Tuning a nanobody against an ArsR-type protein

The target is an ArsR-type helix-turn-helix domain protein from Erythrobacteraceae. The site is a mostly helical surface, where small serines and alanines sit beside an arginine and a neighboring pair of strands.

Target sequence: MELSNRLSALGHETRLKIVQALAERPEGMSSTDIAEHVGVMPTNTSSHLSVLRAAGLVSSEKKGRVVTYRLETEILKSVQANIGTLTKNHSNVSKNA

Starting nanobody: EVKLVESGGGLVQPGGSLRLSCAASGSSSPFLLMGWYRQTPGKQRDLVADILNNGSTGYGDSVKGRFTISRDNTKNTVYLQMNSLKPEDTAVYYCYGVDSGLNEYWGQGTQVTVSS

Here is the predicted structure of the unmutated complex.
Amino acid sequence: MELSNRLSALGHETRLKIVQALAERPEGMSSTDIAEHVGVMPTNTSSHLSVLRAAGLVSSEKKGRVVTYRLETEILKSVQANIGTLTKNHSNVSKNA
Amino acid sequence: EVKLVESGGGLVQPGGSLRLSCAASGSSSPFLLMGWYRQTPGKQRDLVADILNNGSTGYGDSVKGRFTISRDNTKNTVYLQMNSLKPEDTAVYYCYGVDSGLNEYWGQGTQVTVSS
Repeated sequence: MELSNRLSALGHETRLKIVQALAERPEGMSSTDIAEHVGVMPTNTSSHLSVLRAAGLVSSEKKGRVVTYRLETEILKSVQANIGTLTKNHSNVSKNA
Repeated sequence: EVKLVESGGGLVQPGGSLRLSCAASGSSSPFLLMGWYRQTPGKQRDLVADILNNGSTGYGDSVKGRFTISRDNTKNTVYLQMNSLKPEDTAVYYCYGVDSGLNEYWGQGTQVTVSS
């Protein structure tokens, strides 16, 4: 469901680098700054950001002439919690040996 | 098969208006994001506007205030109302979409020409 979409969005090398860069900058980054930081063309950055926004992992806000992108950390924490639940609920015979 | 079908491009005089439409066919659920990019000869493709299925919008700097994006989720269709058109708006306009599975789609493009 929403978890699968969010995992799919994170499952791309460039998008993961974008998420990492935004995680380091809570105030957000412009698309130009993101492109420079991760070393990709600006046109490719725009579509990657669109996929991350569609998955709810990134939001945008216009401040004057500049569009600033920010990581949705509460959404990412939800992904982390859901993954953790999957591992905590499993038990098998090897654990009892 | 999922595809984006654009319409509404053409030739218009400066100061005029056009409305672009793009329908996503072959999808059983609304796209998470739909939008428009444009490209002029010799230049990179630029975001014009986009809109999430929750109605949140984004615009490129050169079109803010003149262009309005909207969508109809029941028809899986995005619209771009372009007012106060200028010669620098001349470009091929591409519909863009991200479906519920995060697959990306591009339209074939529609020419908009603003010329006196």

Every structure and outcome here is computed, and none has been confirmed by experiment. Residues are numbered sequentially along each chain, without an antibody numbering scheme.

In the starting design, our first lead, the binder's Leu32 and Val98 rest on target Ala54, while its Leu33 and Tyr96 cover target Ser50. Binder Asp50 forms a salt bridge with target Arg53, and binder Leu102 nestles among the target's Asn5, Ala9, Ala54 and Ala55.

The first candidate puts L33S and L102Y in the binder, and is likely a far poorer binder than the current lead. It has no reliable placement on the target. Serine may leave CDR1 short of target Ser50, or tyrosine in CDR3 may crowd the alanines. Both leucines stay.

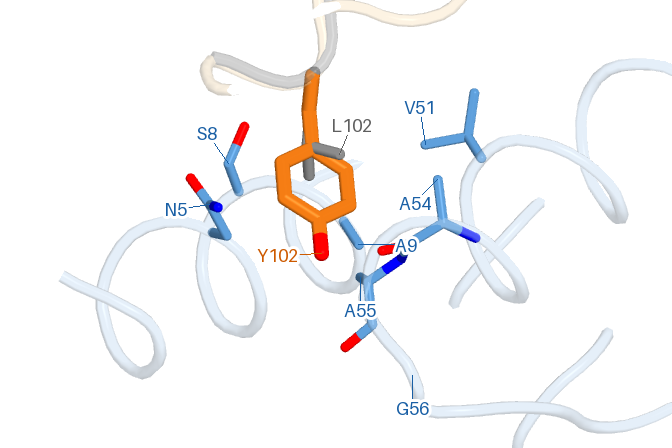
L102Y is overlaid on the earlier pose near target Asn5, Ala9 and Ala55, with the old side chain gray, the new one orange and the target blue. The close-ups each come from a single predicted structure, whose polar contacts are dashed; only those that persist from model to model count as bonds in the text.

With D50Y and Y96Q, predicted affinity falls far below the current lead's, and the docking becomes uncertain. The pair removes both the CDR2 charge facing target Arg53 and the CDR3 ring lying on target Ser50. Either loss could be responsible.

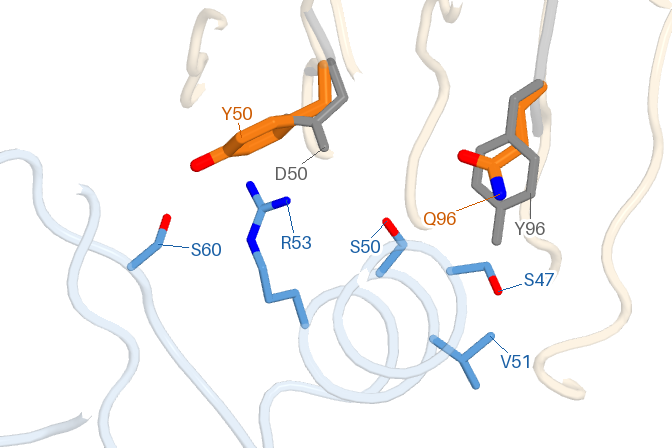
D50Y and Y96Q are overlaid on the earlier pose beside target Ser50 and Arg53.

L52F with L102F is a large predicted loss for binding. In the lead, CDR2's Leu52 only grazes target Arg53 and Ala54, while binder Leu102 is closely surrounded. No convincing complex forms with the two rings, perhaps because one or both are too bulky.

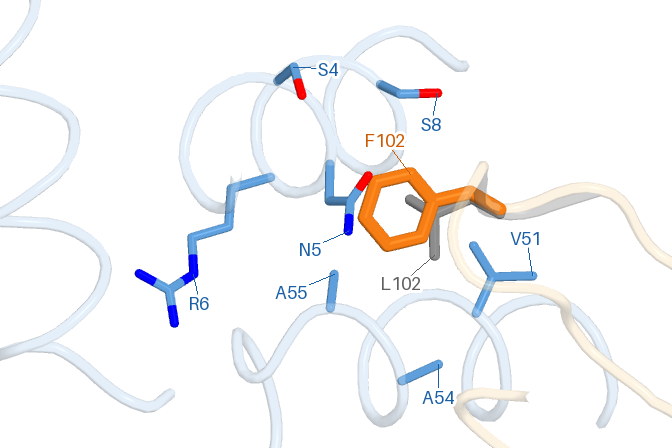
L102F is overlaid on the earlier pose near target Asn5, Ala54 and Ala55.

Predicted binding strength for the candidate with L52E and G58L is higher than for the current lead. Binder Glu52 turns a glancing contact into a salt bridge with target Arg53. Further along CDR2, Leu58 reaches the target's Arg53, Val67 and Tyr69, where glycine made no lasting contact. Binder Tyr96 also settles against target Ser47 and hydrogen-bonds to its backbone. Arginine offers a charged tip and a greasy stem, so both mutations make chemical sense, though their contributions can't be separated. This candidate becomes the lead.

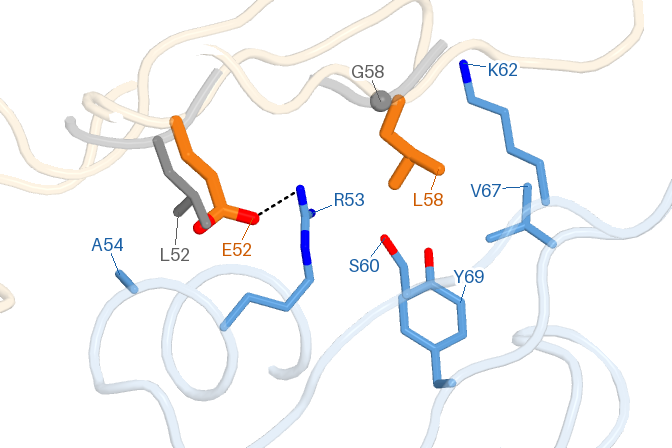
L52E and G58L are shown with target Arg53, Val67 and Tyr69.

The thing to know about L33I with D50N is that the pair is expected to weaken the interaction greatly. The binder finds no dependable position. Asparagine keeps aspartate's shape but lacks the charge that pairs with target Arg53, and isoleucine's earlier branch may fit less well on target Ser50.

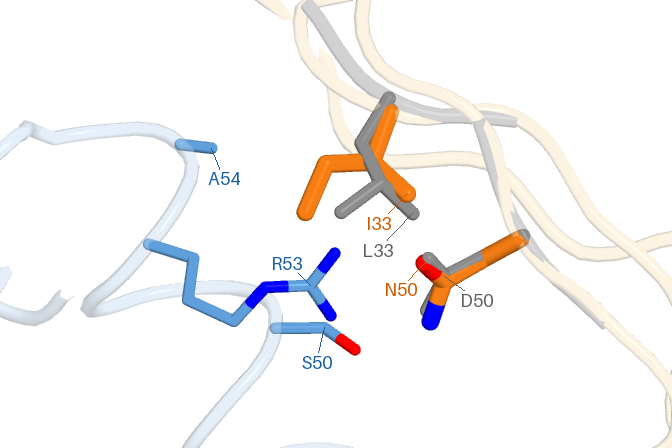
L33I and D50N are overlaid on the earlier pose by target Ser50, Arg53 and Ala54.

Were the binder to take on G101Y, the predicted result would be about the same binding. This CDR3 position only brushes target Asn5 as either glycine or tyrosine, so the ring appears to add little. The lead keeps glycine.

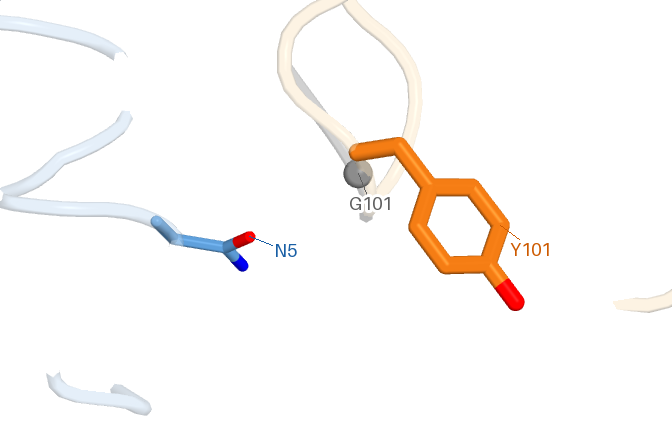
G101Y is shown beside target Asn5.

T57F in the binder is likely on par with the current lead. Neither threonine nor phenylalanine holds a contact with the target from this CDR2 position, and the mutation is not carried forward.

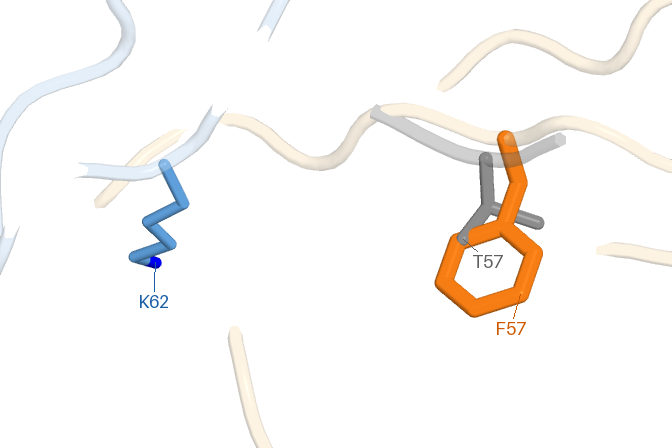
T57F is shown with target Lys62.

For L32V with Y96F, computed affinity is sharply diminished, and the bound arrangement is uncertain. Valine shortens the CDR1 side chain touching target Ala54. Phenylalanine keeps the binder's ring but drops the hydroxyl that can bond to the backbone of target Ser47. Either change might matter.

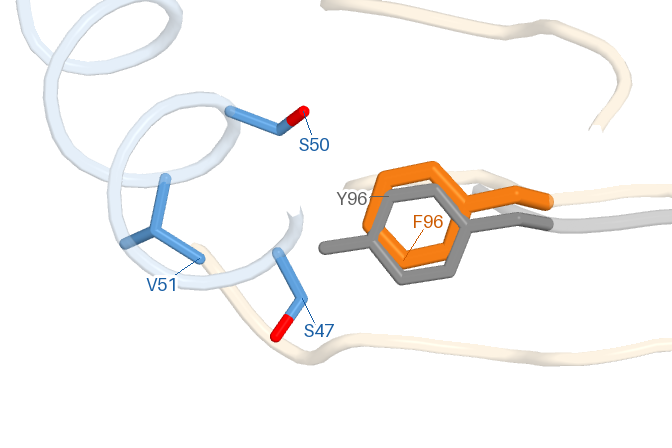
Y96F is shown with target Ser47, Ser50 and Val51.

E52S with Y59V is a large loss for modelled binding. Serine gives up the salt bridge to target Arg53. Binder Val59 gains a backbone hydrogen bond to target Lys62, where tyrosine only skimmed target Val67. Elsewhere, binder Tyr37 trades packing on target Ser46 for a hydrogen bond, binder Leu33 leaves target Ser50, and binder Tyr96 loses its bond to target Ser47. The new bonds apparently cannot repay these losses.

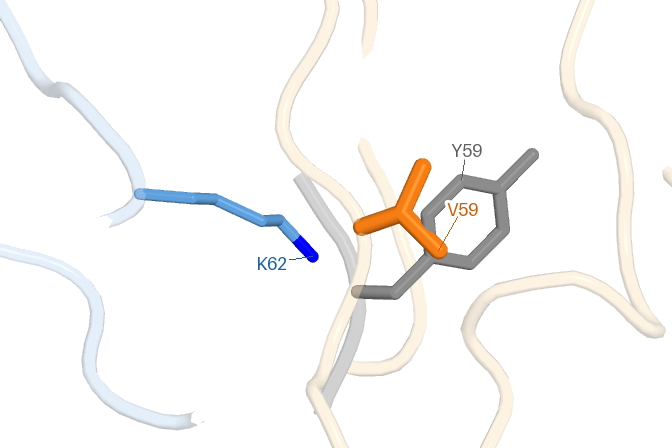
Y59V is shown beside target Lys62.

Binding strength with L58Y and Y59F is predicted to be far lower than for the current lead, with no trustworthy docking. Binder Tyr59 hardly engages the target, so one suspicion is that a rigid ring at binder position 58 fits poorly among target Arg53, Val67 and Tyr69. The paired change leaves that unproven.

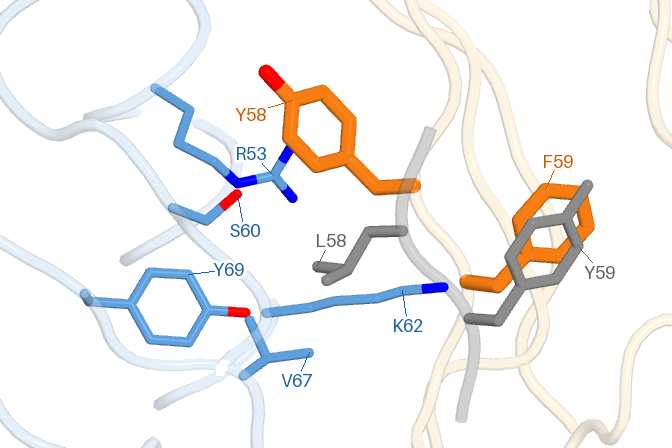
L58Y and Y59F are shown with target Arg53, Val67 and Tyr69.

L58V, on its own, is predicted to strengthen the interaction with the target. Valine keeps leucine's contacts with target Arg53 and Val67 but lets go of Tyr69. Meanwhile, binder Asp50 gains a hydrogen bond to target Ser50, and binder Glu52 now lies against target Arg53. The shorter side chain may let its neighbors seat more closely. This candidate, carrying Glu52 and Val58, becomes the lead.

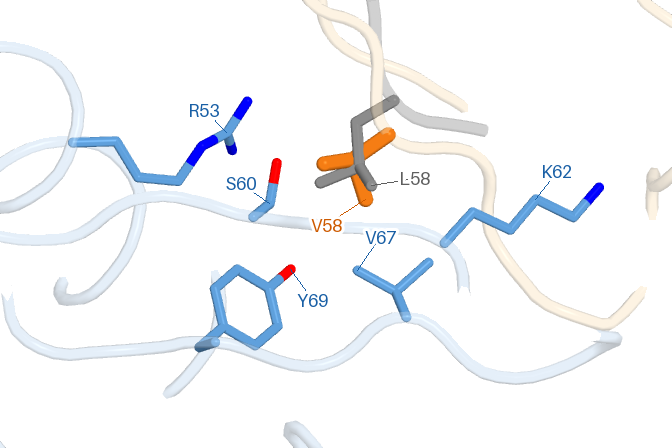
L58V is shown with target Arg53, Val67 and Tyr69.

Were the binder to take on Y96Q and E104K, the expected result would be a large loss of binding. No clear complex emerges. Glutamine lacks the flat ring that spans target Ser47 and Ser50, and lysine reverses the charge of the CDR3 residue leaning on target Val51.

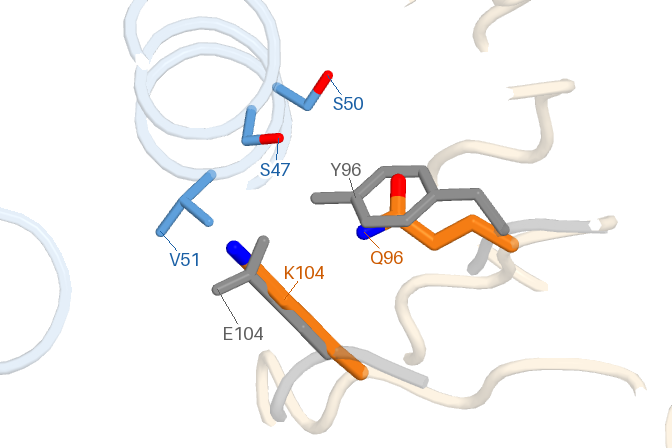
Y96Q and E104K are shown with target Ser47, Ser50 and Val51.

V58N and E104P together likely make a far poorer binder than the current lead, one without a settled position. Asparagine brings a polar amide to the greasy contact with target Val67, while proline may distort CDR3 near target Val51.

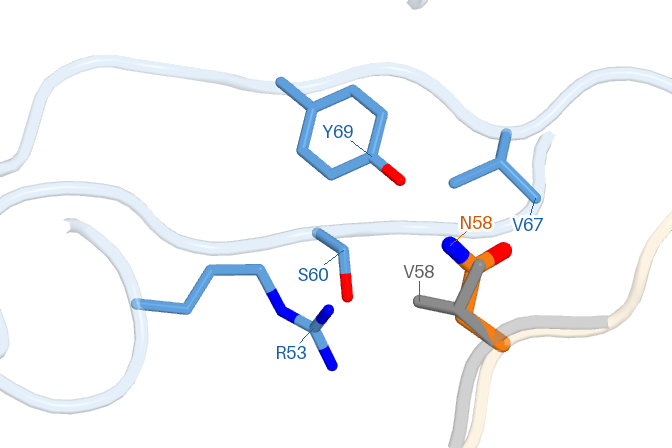
V58N is overlaid on the earlier pose near target Arg53 and Val67.

With L102F alone, predicted affinity drops steeply, and the binder can no longer be placed with confidence. Leucine fits among target Asn5, Ala9, Ala54 and Ala55, where a broad ring probably cannot. This single mutation suggests that the rings at binder position 102 could have been enough to sink the two earlier candidates carrying them.

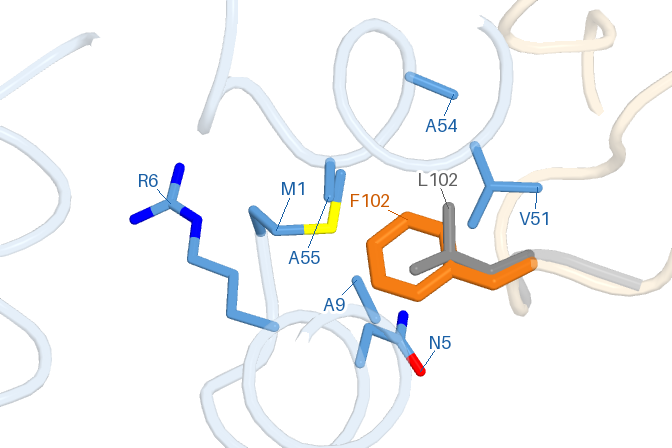
L102F is overlaid on the earlier pose among target Asn5, Ala9, Ala54 and Ala55.

N53D in the binder's CDR2 is a predicted loss for binding. The binder docks differently, yet neither asparagine nor aspartate keeps a contact with the target, so the contacts don't explain this result.

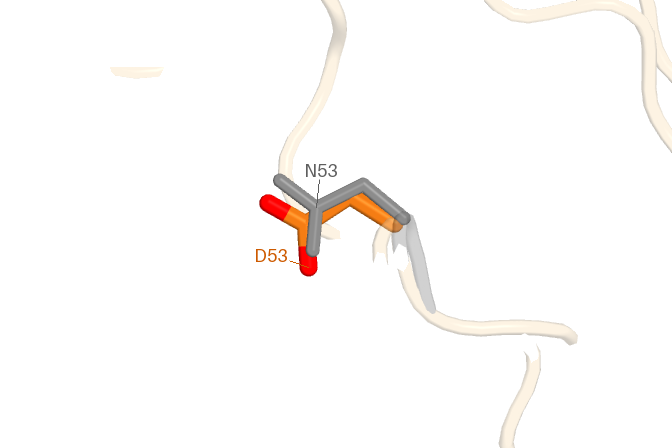
N53D is shown with the old binder overlaid on the new pose and no target residue close enough to draw.

Computed binding strength for the L32E candidate is far lower than for the current lead. Leucine's contact with target Ala54 disappears, glutamate finds no steady partner, and the binder shifts. An alanine methyl group presumably offers a charged side chain nothing in return for shedding water.

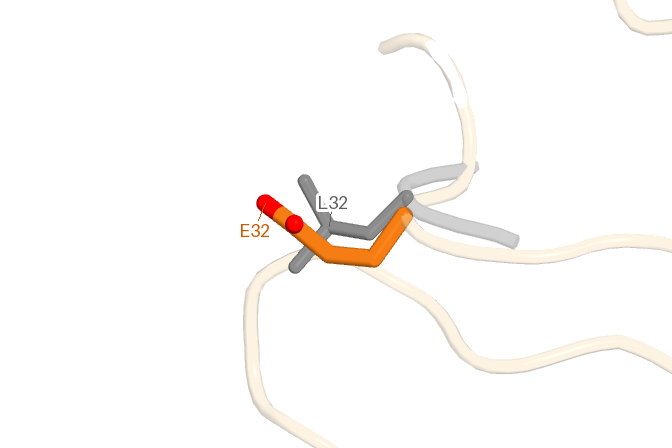
L32E is shown with the old binder overlaid on the new pose and no target residue within drawing range.

D50G with S56E is expected to weaken the interaction severely, leaving the docking unresolved. Glycine can make neither the salt bridge to target Arg53 nor the hydrogen bond to target Ser50. Binder Ser56 sits at the fringe of target Arg53 and Ser60, and an acid there apparently cannot stand in for the one removed.

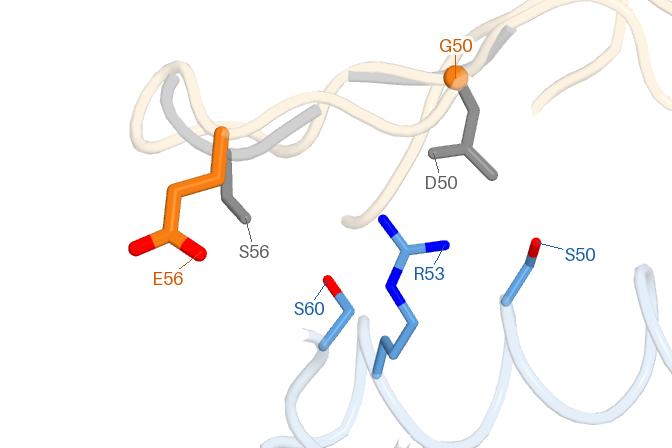
D50G and S56E are overlaid on the earlier pose by target Ser50, Arg53 and Ser60.

Were the binder to take on L33F and Y96F, the predicted result would be much weaker binding. It adopts a different orientation, with its Phe33 against target Lys62 and Arg65 instead of Ser50. Binder Phe96 loses tyrosine's hold on target Ser47 and Ser50. Added bulk, the missing hydroxyl or both may dislodge it.

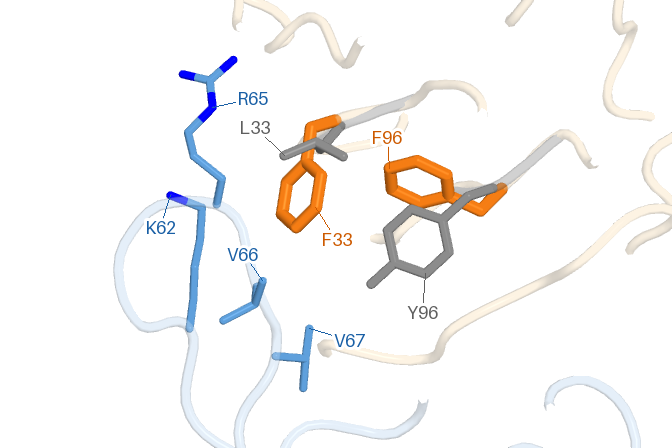
L33F and Y96F are shown with the old binder overlaid on the new pose, along with target Lys62 and Arg65.

The best design overall differs from the start by L52E and G58V. It is predicted to bind far better than the starting nanobody, with moderate confidence in its modelled interface.

Final sequence: EVKLVESGGGLVQPGGSLRLSCAASGSSSPFLLMGWYRQTPGKQRDLVADIENNGSTVYGDSVKGRFTISRDNTKNTVYLQMNSLKPEDTAVYYCYGVDSGLNEYWGQGTQVTVSS

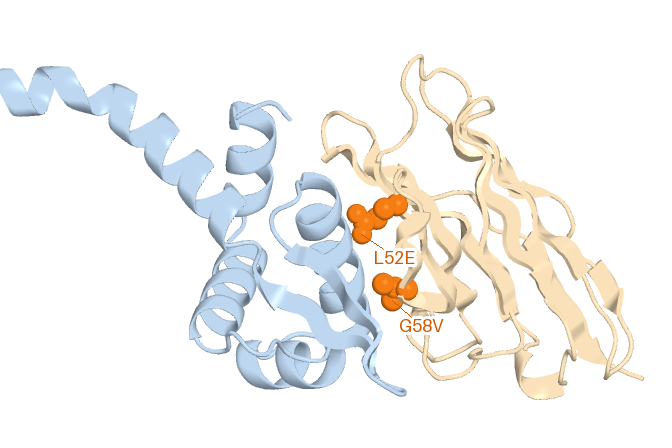
The whole final complex shows the target in pale blue, the binder in pale orange, and the binder's Glu52 and Val58 side chains as orange spheres.

The predictions favor a binder that surrounds target Arg53, with acids at binder positions 50 and 52 and a compact hydrophobic residue at 58, where valine beats leucine. Along the helices, they favor keeping binder Leu32 and Val98 on target Ala54, binder Leu33 on target Ser50, and binder Leu102 among the target's alanines. Binder Tyr96 supplies both a ring and a hydrogen bond at target Ser47.

The clearest things to avoid are an aromatic ring at binder position 102 and an acid at 32 or 53. Paired mutations also argue, less directly, against removing either acid facing the arginine or replacing binder Leu33 or Tyr96. Extra rings at the binder's peripheral positions 57 and 101 bring no predicted benefit.